# Mutating a minibinder against a bacterial ribonucleotide reductase activator

This site on the bacterial anaerobic ribonucleoside-triphosphate reductase-activating protein consists mostly of loops, where exposed aliphatic and aromatic groups lie among charged side chains. A binder must cover the nonpolar patches without stranding those charges away from water. The structures and outcomes below were all computed, with predicted complexes judged at their interfaces, and none was measured.

Target sequence: MNYGAIKYCDIANGVGVRTSLFVSGCRVQCPGCFNGEAQDFSYGLPFTRETADEIVESLRPSYVRGLSLLGGDPMEPEHQSELLALCELVIRELPEKDVWCYTGYVYDRDLVPGGRRYVEGVTDALLDCIDVLVDGPFIEAEKDITLRFRGSANQRLIDLAKTRETGQICLWSDGPVFGTHAM

Starting binder: SEEAREREYEREQAFFKYLYDKFSEKYGAENFDEFLFENGLKWNFFERYFPDDELSDEEFREAMERFVERVL

The two are predicted to dock like this:
């Protein structure tokens, strides 16, 4: 697969300081999407073992919470096997780091057996590596700039470990609010 | 340039390492991520010093340390 960017020290795309991988290629076709380069599967650079090793090294510092997968759509079938390999490497080397994934697809429709982005023997393994799945397409009519880690009210932050364990959608919730009253 | 991007990355790492270390000393590490969520997106520290910042590494370190002490 190709990727458009890797953003280090990212605080915008998940909880904590993150390394964010922006894959190239998306078929979601969200209304009002102007990210034409991210839709192109050939855009950017080839994802290699060296790329994966650089991501792992960037995750090692104690202040880094984890890895975020986004860009085009990580759940496109062309991406899933390479992202699974990356996530397995991260879990093996750094089991304390989390994984967040952003998708325009819907978990319980598109990413289950028979779903349009379900890949037998791969999708379930990849989903088992993900701690929080932000699912659903961006919908301009439901845009809300006050939302944490999502752009529109239809999108969900899913606690995948709990959801897959219980068989019911469990939403991820924030920890306690913490502020120093500075800034 | 590639050198400028590497310098920005090194400075971002130094900032978050220093912030994390100082936050952890004062409050413990447990709530660092929530602290970043509540406060970090409002900060304009890097916008003031990037991309055309001509600070020496020492000047950057001093500005970083003053900023971190102020926000904690």
């Amino acid at each position: 697969m190709n990727y458009g960017a890797i953003k280090y020290c990212d605080i915008a795309n998940g909880v904590g300081v993150r390394t964010s991988l922006f894959v190239s290629g998306c078929r979601v076709q969200c209304p009002g999407c102007f990210n034409g380069e991210a839709q192109d599967f050939s855009y950017g650079l080839p994802f290699t073992r060296e790329t994966a090793d650089e991501i792992v090294e960037s995750l090692r510092p104690s202040y880094v919470r984890g890895l975020s997968l986004l860009g085009g759509d990580p759940m496109e079938p062309e991406h899933q096997s390479e992202l699974l390999a990356l996530c397995e490497l991260v879990i093996r080397e750094l089991p304390e780091k989390d994984v967040w994934c952003y998708t325009g697809y819907v978990y319980d429709r598109d990413l289950v057996p028979g779903g349009r982005r379900y890949v037998e023997g791969v999708t379930d393994a990849l989903l088992d590596c993900i701690d929080v799945l932000v699912d659903g397409p961006f919908i301009e009519a439901e845009k809300d700039i006050t939302l944490r880690f999502r752009g529109s009210a239809n999108q969900r932050l899913i606690d995948l470990a709990k959801t897959r364990e219980t068989g019911q959608i469990c939403l991820w919730s924030d920890g306690p609010v913490f502020g120093t009253h500075a800034m | 340039s590639e050198e400028a991007r590497e310098r920005e990355y090194e400075r971002e790492q130094a900032f978050f390492k220093y912030l994390y270390d100082k936050f952890s000393e004062k409050y413990g590490a447990e709530n660092f991520d929530e602290f970043l969520f509540e406060n970090g997106l409002k900060w304009n520290f890097f916008e003031r010093y990037f991309p055309d910042d001509e600070l020496s590494d020492e000047e950057f370190r001093e500005a970083m340390e003053r900023f971190v002490e102020r926000v904690l």

The 72-residue binder engaged the site mainly through two helices. Each round was built on and compared with the incumbent, the best design up to that point.

## Round 1: F32Y

F32Y was expected to reduce affinity. Phe32, in the binder's second helix, only grazed the target's Val17 and Tyr63, and tyrosine did the same. The unchanged contacts did not explain the loss, although the added hydroxyl may have been poorly accommodated.

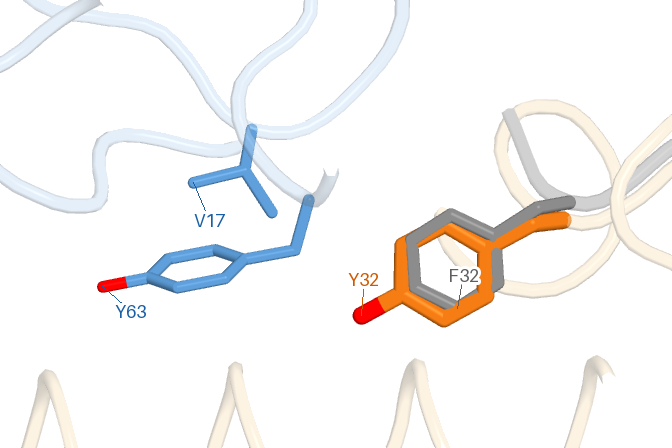
F32Y is shown with target Val17 and Tyr63, with the old side chain gray, the new one orange and target residues blue. Here and below, any dashes link polar atoms that lie close in one sampled model; the text goes by what most predictions agree on, which may be fewer bonds.

## Round 2: F35Y

With F35Y, the modelled interface was essentially unchanged. Neither ring at this second-helix position made lasting contact with the target, which probably explained the tolerance.

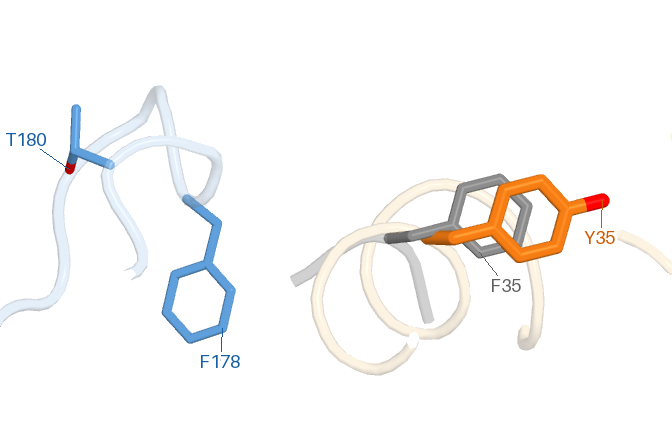
F35Y is shown with target Phe178 and Thr180.

## Round 3: E38M

E38M left predicted affinity about the same. Glu38 in the second helix had brushed target Val177, whereas methionine lay against target Phe178. The pose shifted, however: binder Glu34 lost its salt bridge to target Arg148, and binder Leu41 left target Ile11 and Ala12. These losses may have offset the new nonpolar contact.

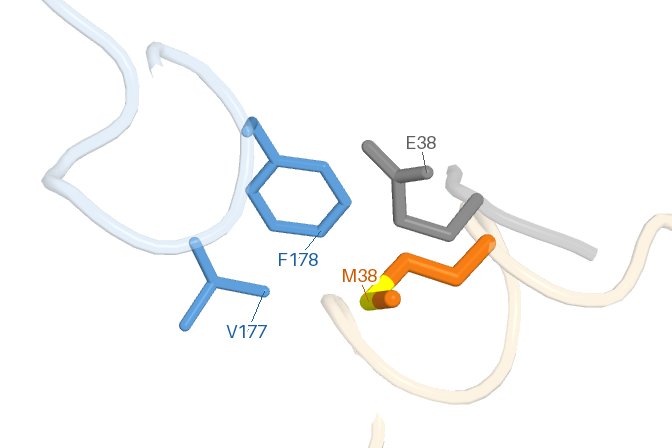
E38M is shown with target Val177 and Phe178.

## Round 4: Y9R

The modelled interface improved with Y9R, which became the incumbent. Arginine kept this first-helix position's contact with target Tyr8, and binder Gln13 gained one with target Cys9. Arginine can lie along an aromatic ring while presenting a positive charge, which may have suited the nearby target Glu54, although no salt bridge was evident at this stage.

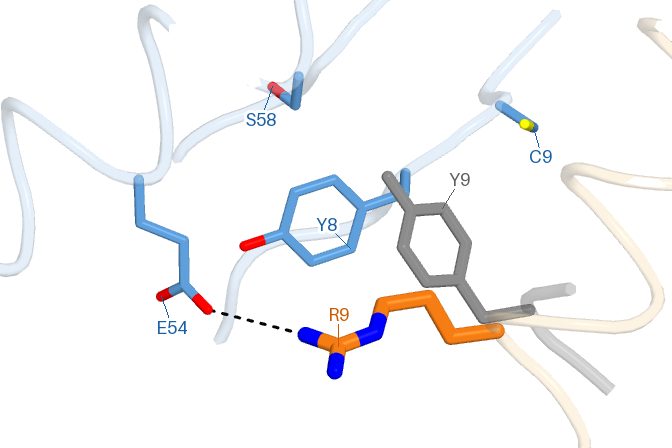
Y9R is shown with target Tyr8, Cys9, Glu54 and Ser58.

## Round 5: F37Q

F37Q made little difference to predicted affinity and was not retained. Glutamine rested against target Arg148 and Phe149, as phenylalanine had, suggesting that this second-helix position did not need a ring.

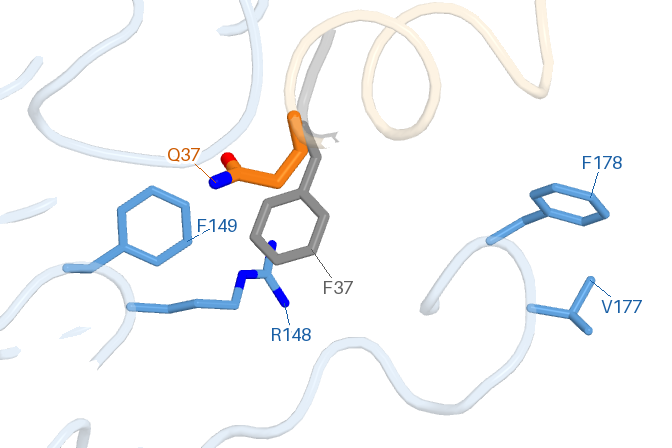
F37Q is shown with target Arg148, Phe149, Val177 and Phe178.

## Round 6: F32L

F32L caused the modelled interface to deteriorate sharply. Leucine lost the slight contact with target Val17 and Tyr63, and binder Leu41 separated from target Ile11 and Ala12. So large an effect from a marginal contact suggested that phenylalanine's shape supported the binder's own packing.

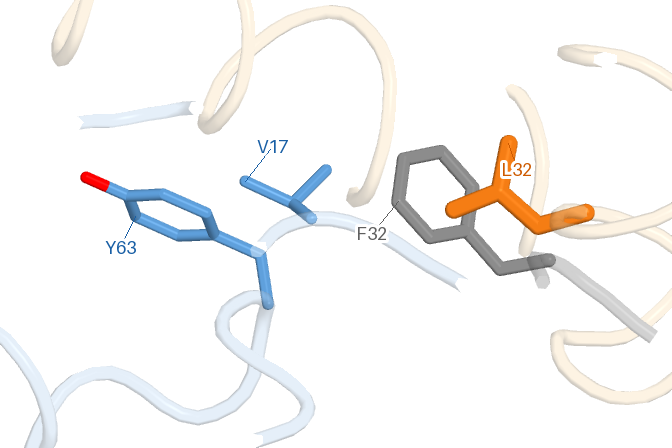
F32L is shown with target Val17 and Tyr63.

## Round 7: Q13E+E34R+P51I

Q13E+E34R+P51I was expected to enhance affinity, and all three mutations joined Y9R in the incumbent. Glu13 preserved the first helix's contact with target Cys9. In the second helix, Glu34 had lain against target Val177 and Phe178, while Arg34 reached target Pro176 and hydrogen-bonded to its backbone, a natural role for a long donor side chain. Position 51 stayed clear of the target.

Elsewhere, binder Glu38 met target Phe178 and binder Trp43 met target Ile11, while binder Leu41 withdrew from Ile11 and Ala12. The gain could not be assigned to any one mutation.

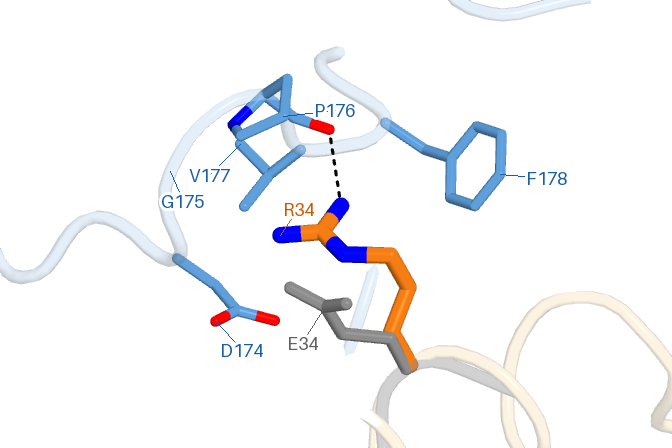
E34R is shown with target Asp174, Gly175, Pro176, Val177 and Phe178.

## Round 8: Y20S

Y20S was expected to reduce affinity substantially. Tyr20 in the first helix had covered target Ser62 and Tyr63, but serine reached only Tyr63. A new contact between binder Arg34 and target Val177 did not compensate, probably because the small side chain left much of this loop uncovered.

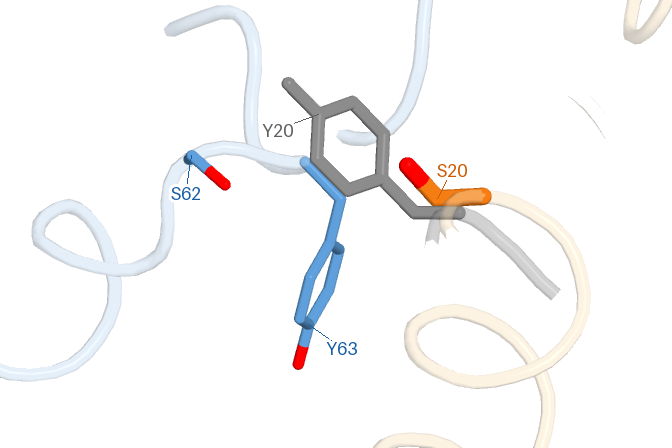
Y20S is shown with target Ser62 and Tyr63.

## Round 9: E38D

The modelled interface held steady with E38D, and the incumbent stood. Glutamate had leaned on target Phe178, whereas the shorter aspartate touched target Val177 and hydrogen-bonded to the Phe178 backbone. As with methionine, different contacts here brought no net benefit.

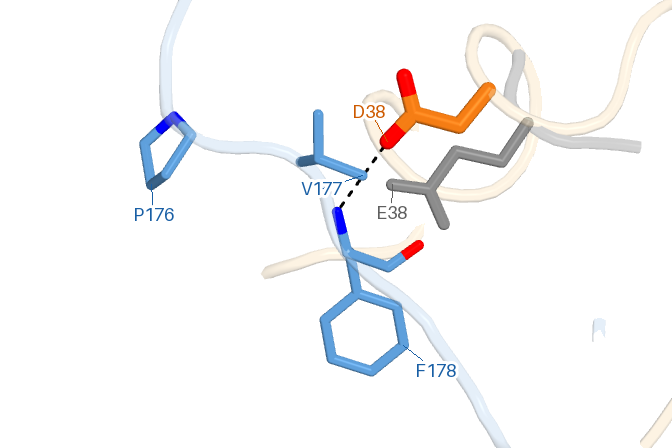
E38D is shown with target Pro176, Val177 and Phe178.

## Round 10: F16I+D33E+F37W

With F16I+D33E+F37W, the modelled interface deteriorated markedly. Phe16 in the first helix had spanned target Cys9, Ile11, Val17 and Tyr63, and isoleucine failed to reach Ile11. In the second helix, Glu33 kept the contact with target Gly16 and the salt bridge to Arg65, now also lying against that arginine, but lost Val15. Trp37 extended from target Arg148 to Phe149 and Phe178.

The pose moved, separating binder Glu12, Tyr20 and Glu38 from target Cys9, Ser62 and Phe178, respectively. Poorer filling at 16 or added bulk at 33 or 37 could each have contributed.

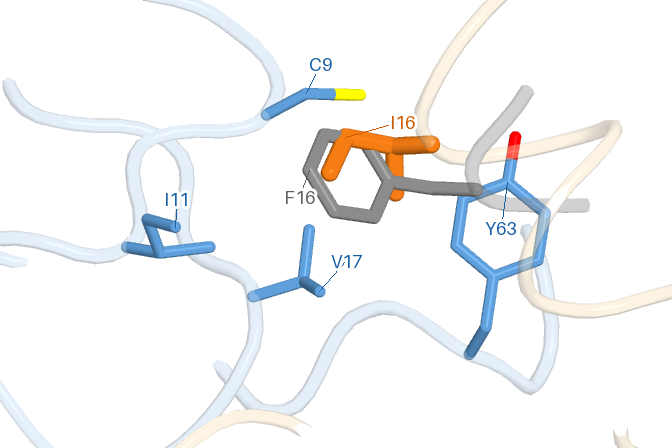
F16I is shown with target Cys9, Ile11, Val17 and Tyr63.

## Round 11: F32Y

Introduced into the newer incumbent, F32Y was again expected to reduce affinity. Both rings skimmed target Val17 and Tyr63, while binder Glu38 lost contact with target Phe178. The repeat suggested that the hydroxyl's cost was not peculiar to the starting design.

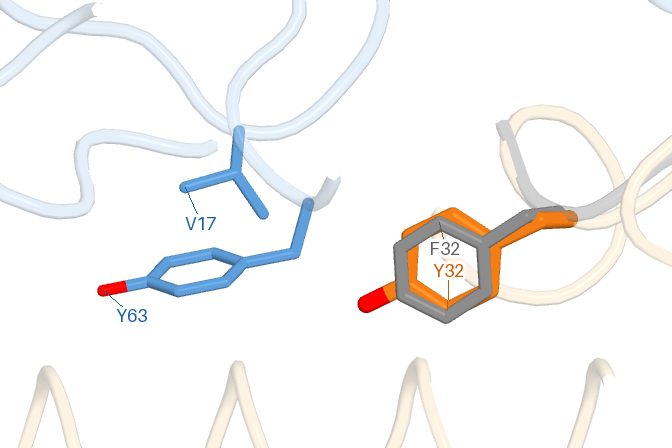
F32Y is shown with target Val17 and Tyr63.

## Round 12: K17A

K17A had no appreciable effect on predicted affinity and was not kept. Alanine still touched target Tyr63 from the first helix, implying that lysine's charge and length contributed little.

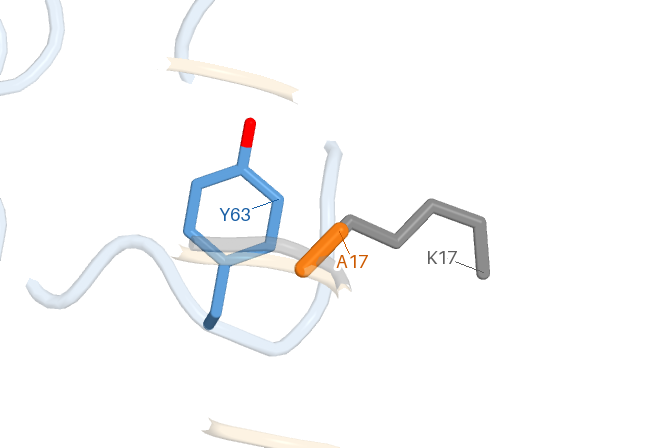
K17A is shown with target Tyr63.

## Round 13: R9Q+E13D+F37Y

The modelled interface deteriorated under R9Q+E13D+F37Y. Gln9 stayed against target Tyr8 but lacked arginine's charge. Asp13, shorter than glutamate, exchanged firm contact with target Cys9 for glancing contacts with Cys9 and Tyr63. Tyr37 added a hydrogen bond to target Arg148 and a contact with Phe149. The first-helix changes may have outweighed these additions, but the effects could not be separated.

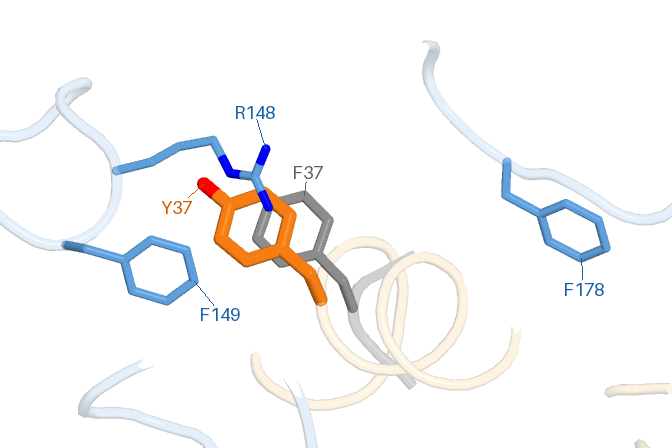
F37Y is shown with target Arg148, Phe149 and Phe178.

## Round 14: K17Y

K17Y was expected to reduce affinity severely, and the binder could no longer be placed reliably on the target. Lysine and alanine had both fitted beside target Tyr63, so a bulky, rigid ring may have crowded that loop. Without a dependable structure, this remained conjecture.

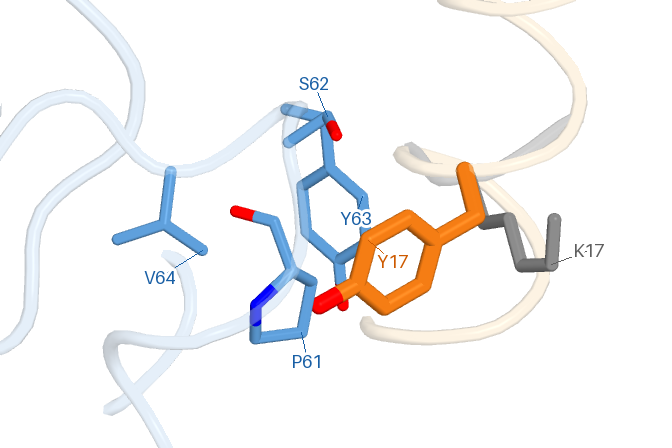
K17Y, laid onto the earlier design's pose, is shown with target Pro61, Ser62, Tyr63 and Val64.

## Round 15: F32N

Predicted affinity fell steeply with F32N, and the binding orientation became uncertain. Small, polar asparagine replaced the ring at the edge of target Val17 and Tyr63. Together with the tyrosine and leucine results, this suggested that the position needed a fully nonpolar aromatic side chain, perhaps to brace the binder's helices.

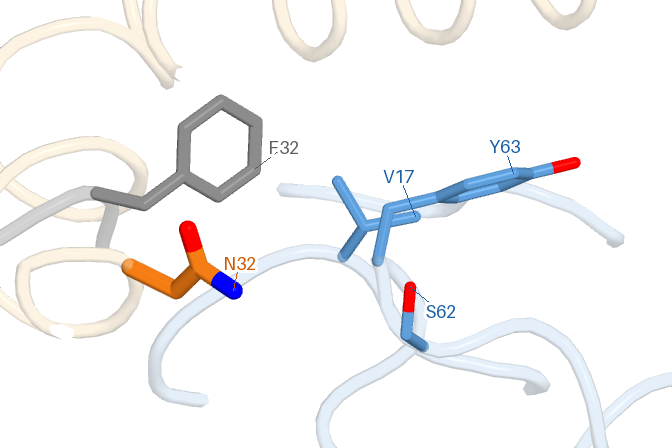
F32N is shown with target Val17, Ser62 and Tyr63.

## Round 16: F37L

F37L improved the modelled interface and was carried forward. In the incumbent, Phe37 touched only target Arg148, whereas leucine also reached Phe149, although binder Glu38 lost target Phe178. Glutamine had touched both Arg148 and Phe149 without benefit in an earlier background, so leucine's advantage may have come from combining compactness with a nonpolar surface.

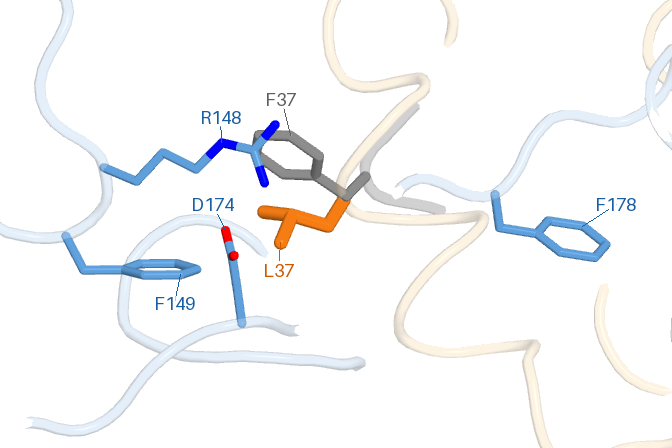
F37L is shown with target Arg148, Phe149, Asp174 and Phe178.

## Round 17: G40L+W43L+E47I

G40L+W43L+E47I left the modelled interface about as good as before and was not adopted. All three second-helix positions converged on target Ile11: Leu40 made a new contact, Leu43 preserved tryptophan's, and Ile47 came just within reach. The extra aliphatic contacts may merely have made up for the lost indole.

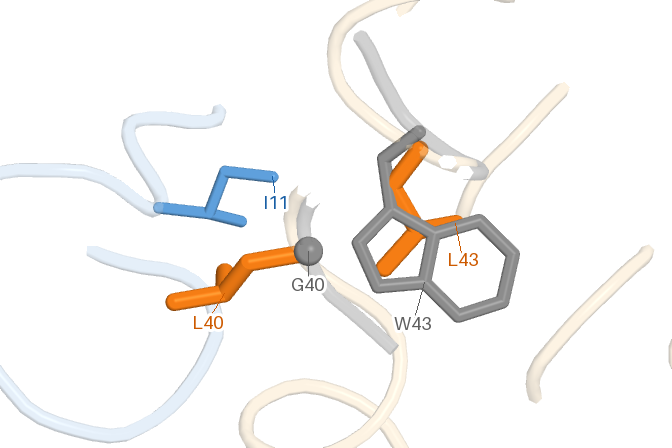
W43L and G40L are shown with target Ile11.

## The final design and the target's preferences

The best design was the round 16 incumbent, Y9R+Q13E+E34R+F37L+P51I. Its interface was confidently modelled, and its predicted affinity was far better than that of the starting binder.

Final binder: SEEAREREREREEAFFKYLYDKFSEKYGAENFDRFLLENGLKWNFFERYFIDDELSDEEFREAMERFVERVL

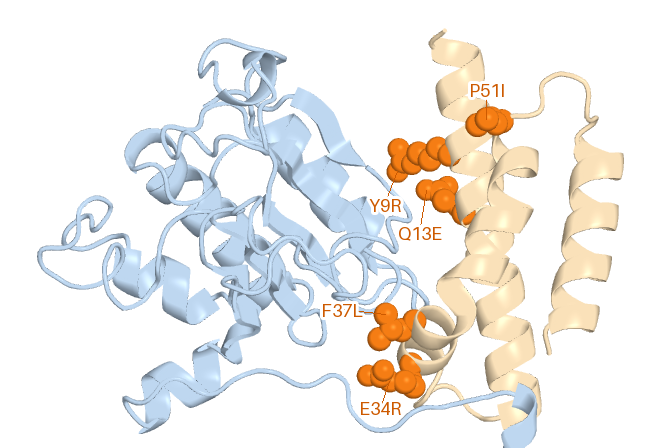
The final complex is shown with the target pale blue, the binder pale orange and side chains that differ from the start as orange spheres.

On the binder's first helix, the predictions favored a large side chain at 20, with tyrosine covering target Ser62 and Tyr63. They also favored arginine at 9, which lay against target Tyr8 and, in the final model, formed a salt bridge with Glu54. Binder Phe16 spanned the patch of target Cys9, Ile11, Val17 and Tyr63, with binder Glu12 and Glu13 flanking Cys9, although none of these three was mutated alone.

On the second helix, the predictions favored phenylalanine at 32, despite its slight contact, and compact, nonpolar leucine at 37 against target Arg148 and Phe149. Binder Asp33 supplied a negative charge for target Arg65, while binder Leu36 and Trp43 gave nonpolar cover to target Gly16 and Ile11. Binder Arg34 finished against target Phe178, so its earlier hydrogen bond was not a constant feature. The individual contributions of these four residues were not isolated.

Changes at 35 and 38, and extra aliphatic contacts around target Ile11, offered no predicted gain. The predictions argued most clearly against replacing binder Phe32, shrinking Tyr20 or placing a bulky ring at 17.